The target was a bacterial type II toxin-antitoxin system RelE/ParE family toxin.

Target sequence: MNRRRVVFSPEAQADLLDLYEWIADAASPETAMAYIARVEQFISGFEIGAERGGRRDDVRPGLRTIGFERRLTIAFVVGEDVTILRVFYGGRNWEGALGSH

Starting nanobody, numbered sequentially along the chain: QVQLVESGGGLVQAGDSLRLACAASGITGIILTSGWFRQAPGKEREYIARISWNDGSTYYADSVKGRYTISRDNAKNTAYLQMNSLKPEDTANYYCAASILWLFSESESNYHYWGQGTQVTVSS

All structures and binding effects described here were computed rather than measured.

The first variant changed the binder's His112 to Leu in CDR3, and predicted affinity rose. The histidine had rested against target Leu17, whereas the leucine lay against target Pro10 and Gln13, and binder Leu101 also gained contact with Gln13. A nonpolar side chain probably suited the proline ring and the aliphatic part of the glutamine. The mutation was carried forward.

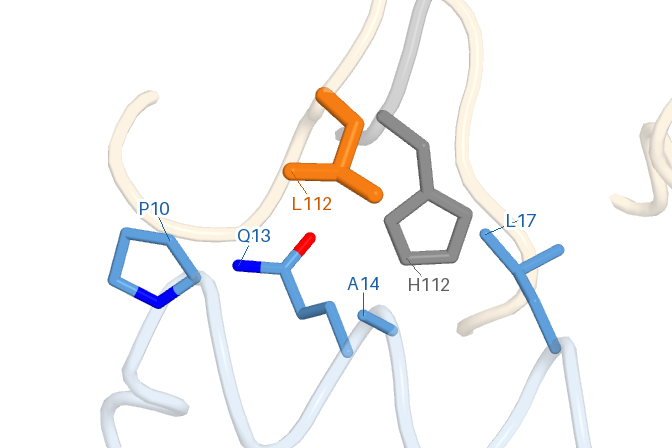
His112 to Leu near target Pro10, Gln13, Ala14 and Leu17, with the old side chain in gray, the new one in orange and target residues in blue. Here and below, any dashes link polar atoms that lie close in one sampled model; the discussion ignores those that don't recur across predictions.

Ser107 to Ile and Ser109 to Glu, made together in CDR3, gave a better predicted binder than the best design so far. Ser107 had only grazed target Arg5, but the isoleucine packed against it. Glu109 kept the backbone hydrogen bond to target Gln13 and added a salt bridge with Arg5 and contact with target Val7. Charge pairing and packing around the arginine may both have helped, although their effects were not separated. Both mutations were kept.

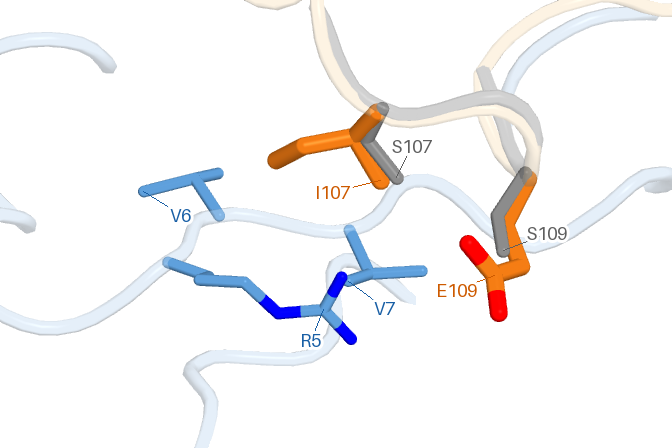
Ser107 to Ile and Ser109 to Glu beside target Arg5, Val6 and Val7.

With Leu32 to Lys in CDR1 and Tyr113 to His in CDR3, predicted affinity was essentially unchanged. The lysine lay against target Met33 as the leucine had, presumably through its methylene groups, and position 113 still only brushed target Leu17. Binder Ile100 gained contact with Met33, while Glu109 lost its salt bridge. Neither mutation was retained.

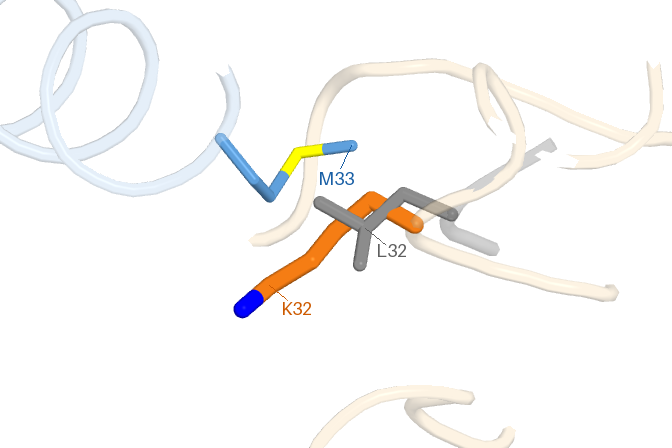
Leu32 to Lys beside target Met33.

The variant combining Ile107 to Leu and Asn110 to Gln in CDR3 was far less likely to bind, by the model. Leu107 still contacted target Arg5. Asn110 had hydrogen-bonded to the backbone of target Val6 and Phe8; the longer glutamine packed against Val7 and Phe8 but kept only the bond to Phe8. Elsewhere, binder Asn54 gained contact with target Met33, but Ile30 left target Tyr20 and Glu109 lost its salt bridge. The extra methylene may have upset a closely spaced polar fit, though it was not tested alone. The pair was discarded.

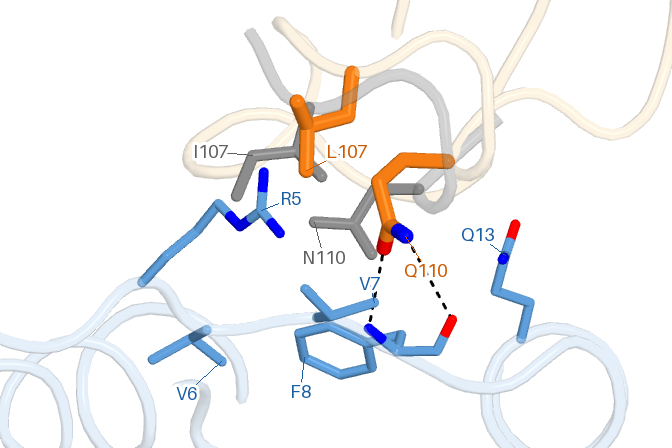
Asn110 to Gln and Ile107 to Leu with target Arg5, Val6, Val7, Phe8 and Gln13.

Changing Leu101 to Val in CDR3 decreased predicted affinity. The valine still touched target Phe8 and Glu40 but no longer reached Gln13, and the backbone hydrogen bond between binder Gly29 and target Tyr20 disappeared. The shorter, beta-branched side chain probably filled the site less well, and leucine stayed.

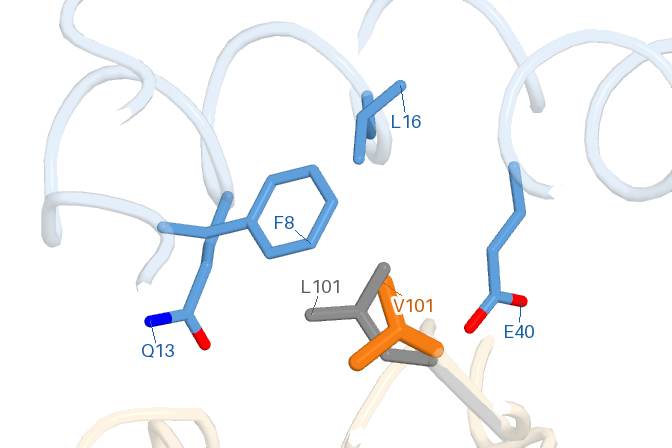
Leu101 to Val among target Phe8, Gln13, Leu16 and Glu40.

Leu32 to Phe in CDR1 was neither favored nor disfavored by the calculation. The ring kept the leucine's contact with target Met33 and also reached Tyr20 and Ile36. The contacts did not explain why this broader packing brought no gain, and the mutation was not adopted.

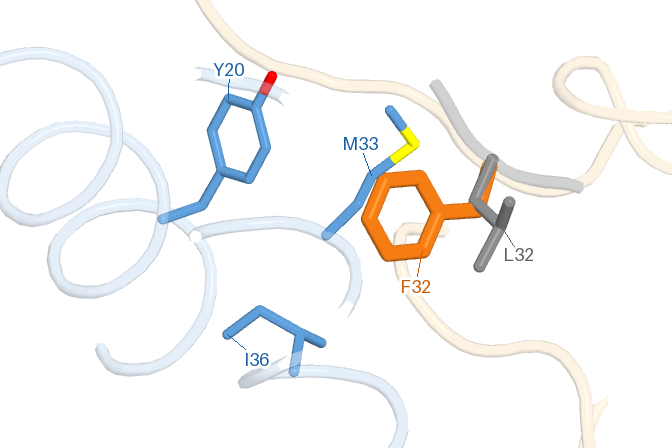
Leu32 to Phe near target Tyr20, Met33 and Ile36.

The CDR3 mutations Ile107 to Thr, Tyr111 to Phe and Leu112 to Phe together produced a poorer predicted binder. Thr107 remained against target Arg5, while position 111 lost its marginal contact with target Gln13. Phe112 still met Gln13 but exchanged target Pro10 for Leu17, and binder Ile100 gained contact with target Met33. Leaving Pro10, or offering less nonpolar surface to Arg5, could have contributed. None of the mutations was kept.

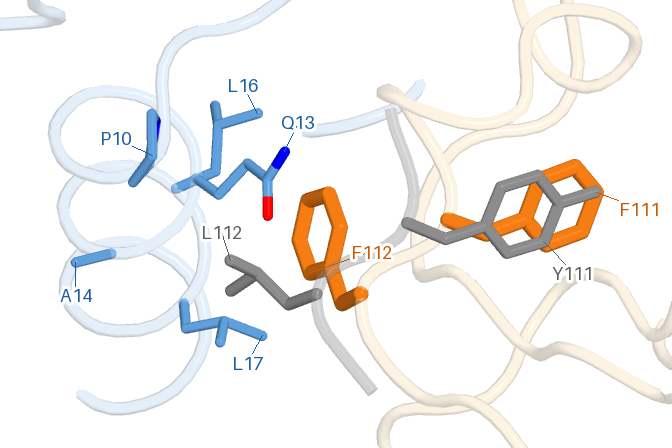
Leu112 to Phe and Tyr111 to Phe near target Pro10, Gln13 and Leu17.

Gly29 to Leu in CDR1, Trp53 to Arg in CDR2 and Phe104 to Leu in CDR3 were introduced together, and predicted affinity increased. Position 29 lost its backbone hydrogen bond to target Tyr20, while Arg53 lay against target Met33, where the tryptophan had made no lasting contact. Leu104 gave up the ring's contacts with target Ile43 and Glu47 but retained Val6, Phe8, Glu40 and Ser44, along with the backbone hydrogen bond to Glu40. In CDR1, Ile31 took over from Ile30 against Tyr20, Ile30 also left target Leu17, and Leu32 left Met33. The gain could not be assigned to any one mutation, and all three were carried forward.

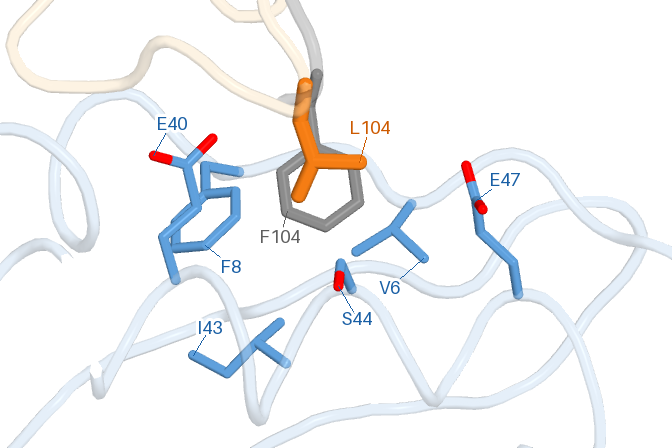
Phe104 to Leu among target Val6, Phe8, Glu40, Ile43, Ser44 and Glu47.

Leu32 to Arg in CDR1 with Asn110 to Leu in CDR3 was strongly disfavored by the calculation. The variant could not be placed reliably on the target, so its contacts were unknown. Leu32 had only brushed target Leu17, making position 110 the likelier cause: a leucine side chain cannot reproduce the asparagine's hydrogen bonds to the target backbone. Both mutations were dropped.

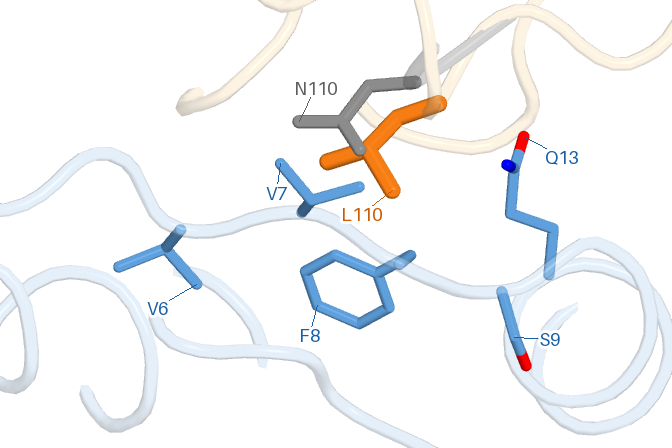
Asn110 to Leu, laid onto the earlier design's pose, near target Val6, Val7, Phe8, Ser9 and Gln13.

With Ile100 to Val and Tyr113 to Glu in CDR3, predicted affinity fell. Val100 still contacted target Leu16 and Leu17. Tyr113 had packed against Leu17 in the best design so far, but the glutamate made no stable contact, and binder Leu104 lost target Phe8. Replacing an aromatic ring with a charge beside a nonpolar residue plausibly contributed, as might the smaller valine. The pair was not retained.

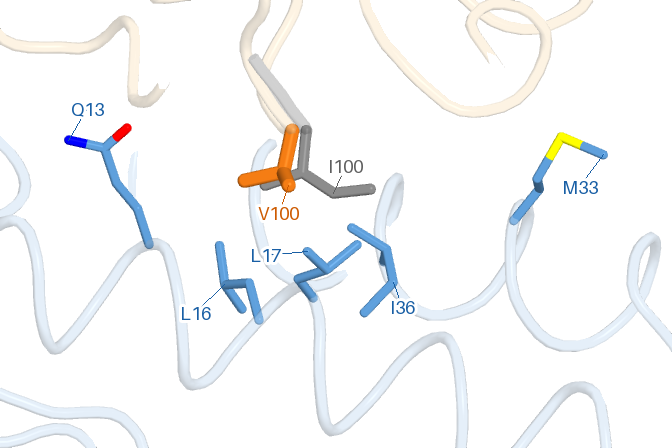
Ile100 to Val with target Gln13, Leu16, Leu17, Met33 and Ile36.

Asn110 to Phe alone gave a much poorer predicted binder, for which no reliable binding mode emerged. The bulky ring had no polar groups to offer the backbone of target Val6 and Phe8. This variant isolated the position and suggested that the asparagine's compact amide anchored CDR3. Asparagine was kept.

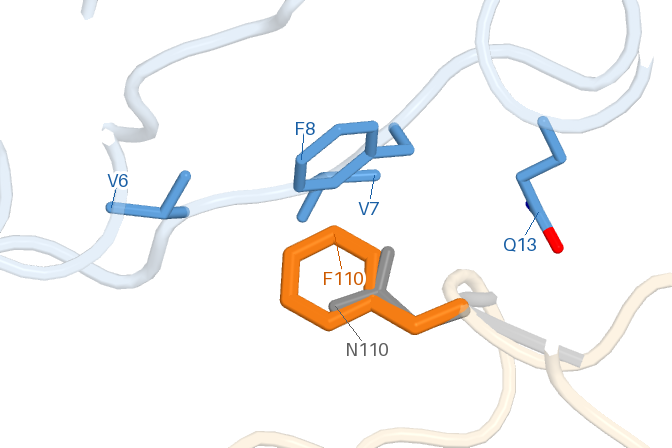
Asn110 to Phe, laid onto the earlier design's pose, near target Val6, Val7, Phe8 and Gln13.

When Leu32 to Trp in CDR1 was combined with Leu104 to Ser and Leu112 to Gly in CDR3, predicted affinity fell sharply. Trp32 packed against target Leu17, but Ser104 merely grazed Glu40, losing the leucine's packing and backbone hydrogen bond. Gly112 kept its backbone bond to target Gln13 but had no side chain to cover Pro10. Binder Ile100, Glu109 and Tyr113 also lost contact with target Leu16, Val7 and Leu17, respectively. The loss of nonpolar bulk from CDR3 probably outweighed anything the tryptophan added, and the variant was discarded.

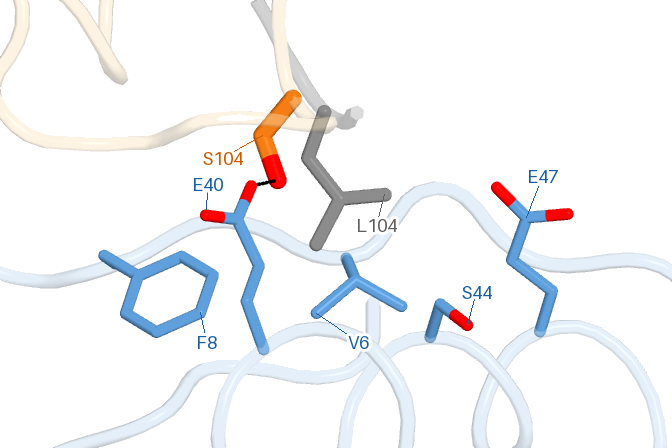
Leu104 to Ser among target Val6, Phe8, Glu40, Ser44 and Glu47.

A variant with Asn54 to Gly in CDR2, plus Ile100 to Leu and Trp102 to Ile in CDR3, was about as likely to bind as the best design so far, by the model. Position 54 lost only a glancing contact with target Met33, whose backbone now hydrogen-bonded to binder Arg53. Leu100 preserved the packing against target Leu16 and Leu17, and Ile102 preserved the backbone hydrogen bond to target Glu40, which apparently did not require the indole. The mutations were not carried forward.

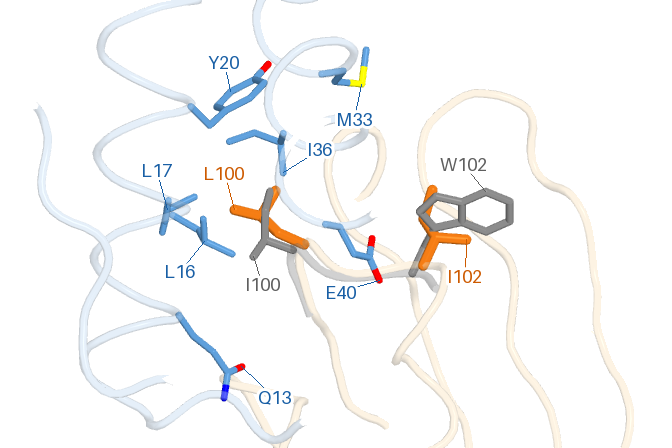
Ile100 to Leu and Trp102 to Ile near target Leu16, Leu17, Met33 and Glu40.

Arg53 to Leu in CDR2, with Leu101 to His and Leu112 to Ile in CDR3, decreased predicted affinity. Leu53 still met target Met33. His101 stayed against target Phe8 and Glu40 and added a hydrogen bond to Glu40, while Ile112 kept its interactions with target Gln13 but traded Pro10 for Leu17. Binder Trp102 and Leu103 gained contact with target Glu40 and Ser44, respectively. Burying a polar histidine or leaving Pro10 may have cost more than these additions returned, but the contacts did not settle the cause. The variant was set aside.

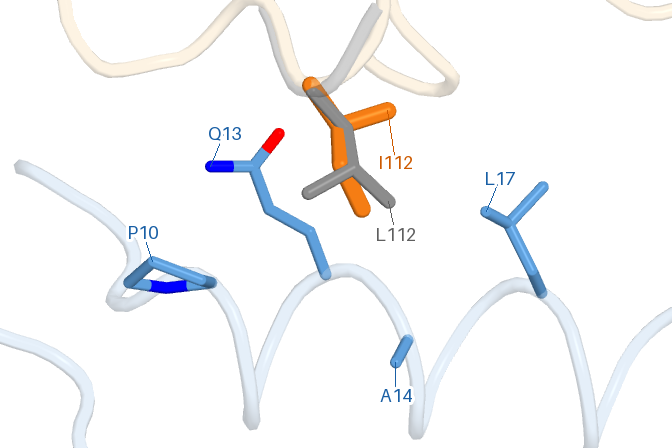
Leu112 to Ile near target Pro10, Gln13, Ala14 and Leu17.

Arg53 to Ile in CDR2 and Asn110 to Arg in CDR3 made the nanobody far less likely to bind, by the model. Its placement was too uncertain to show whether Ile53 still reached target Met33. As with the other replacements of Asn110, disruption of the bonds to target Val6 and Phe8 was the likely explanation, here from a long, charged side chain. Neither mutation was kept.

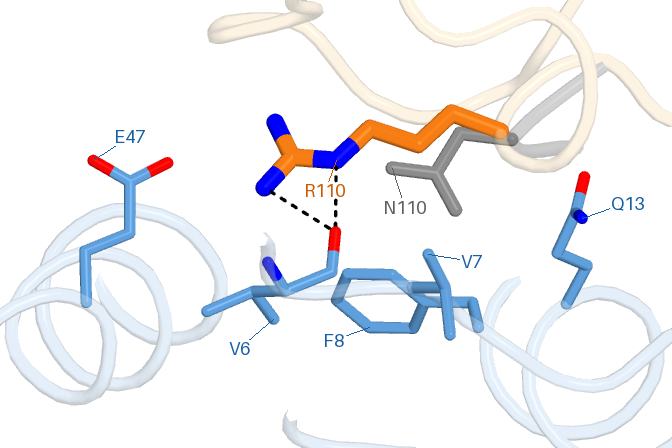
Asn110 to Arg with target Val6, Val7, Phe8, Gln13 and Glu47.

Trp102 to Pro in CDR3 was disfavored by the calculation. Proline packed against target Glu40 but, lacking a backbone NH, lost the hydrogen bond to it, which probably accounted for the decline. Binder Leu104 also stopped packing against Glu40, although Ile100 and Leu101 gained contact with target Ile36 and Gln13, respectively. Tryptophan was retained.

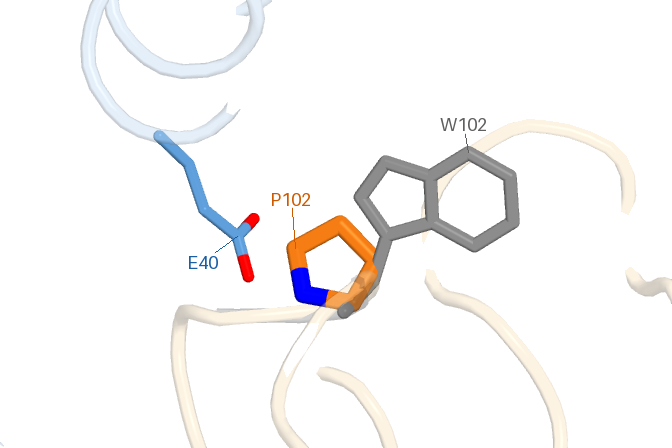
Trp102 to Pro beside target Glu40.

The best design overall carried Gly29 to Leu, Trp53 to Arg, Phe104 to Leu, Ser107 to Ile, Ser109 to Glu and His112 to Leu. It was a far better predicted binder than the starting nanobody, and its interface was modelled with confidence.

Final sequence: QVQLVESGGGLVQAGDSLRLACAASGITLIILTSGWFRQAPGKEREYIARISRNDGSTYYADSVKGRYTISRDNAKNTAYLQMNSLKPEDTANYYCAASILWLLSEIEENYLYWGQGTQVTVSS

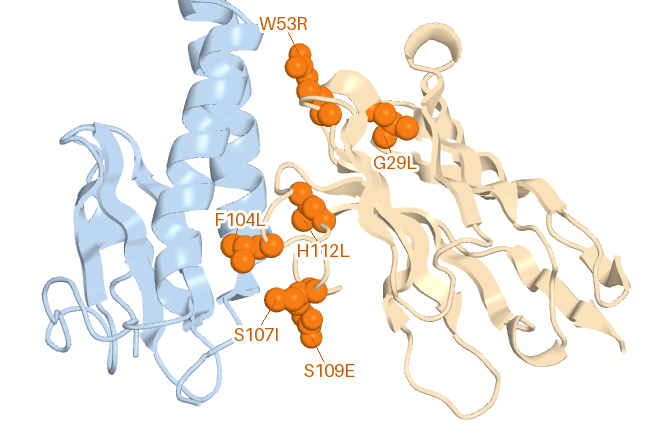
The whole final complex, with the target in pale blue, the binder in pale orange and side chains that differ from the start as orange spheres.

Overall, the predictions favored an interface carried by CDR3. The clearest preference was for Asn110, hydrogen-bonded to the backbone of target Val6 and Phe8. Aliphatic side chains were favored around it: Ile or Leu at 100 against target Leu16 and Leu17, Leu101 and Leu104 around target Phe8 and Glu40, and Leu112 against target Pro10 and Gln13. The favored designs also bonded the backbone of binder residues 102 to 104 to Glu40. Ile107 and Glu109 at target Arg5, Arg53 at target Met33 and Tyr113 at target Leu17 were supported only by combined mutations, and extra bulk at binder position 32 brought no benefit. The predictions argued against replacing Asn110, shortening Leu101 or placing proline at 102, and against stripping positions 104 and 112 of their nonpolar side chains together.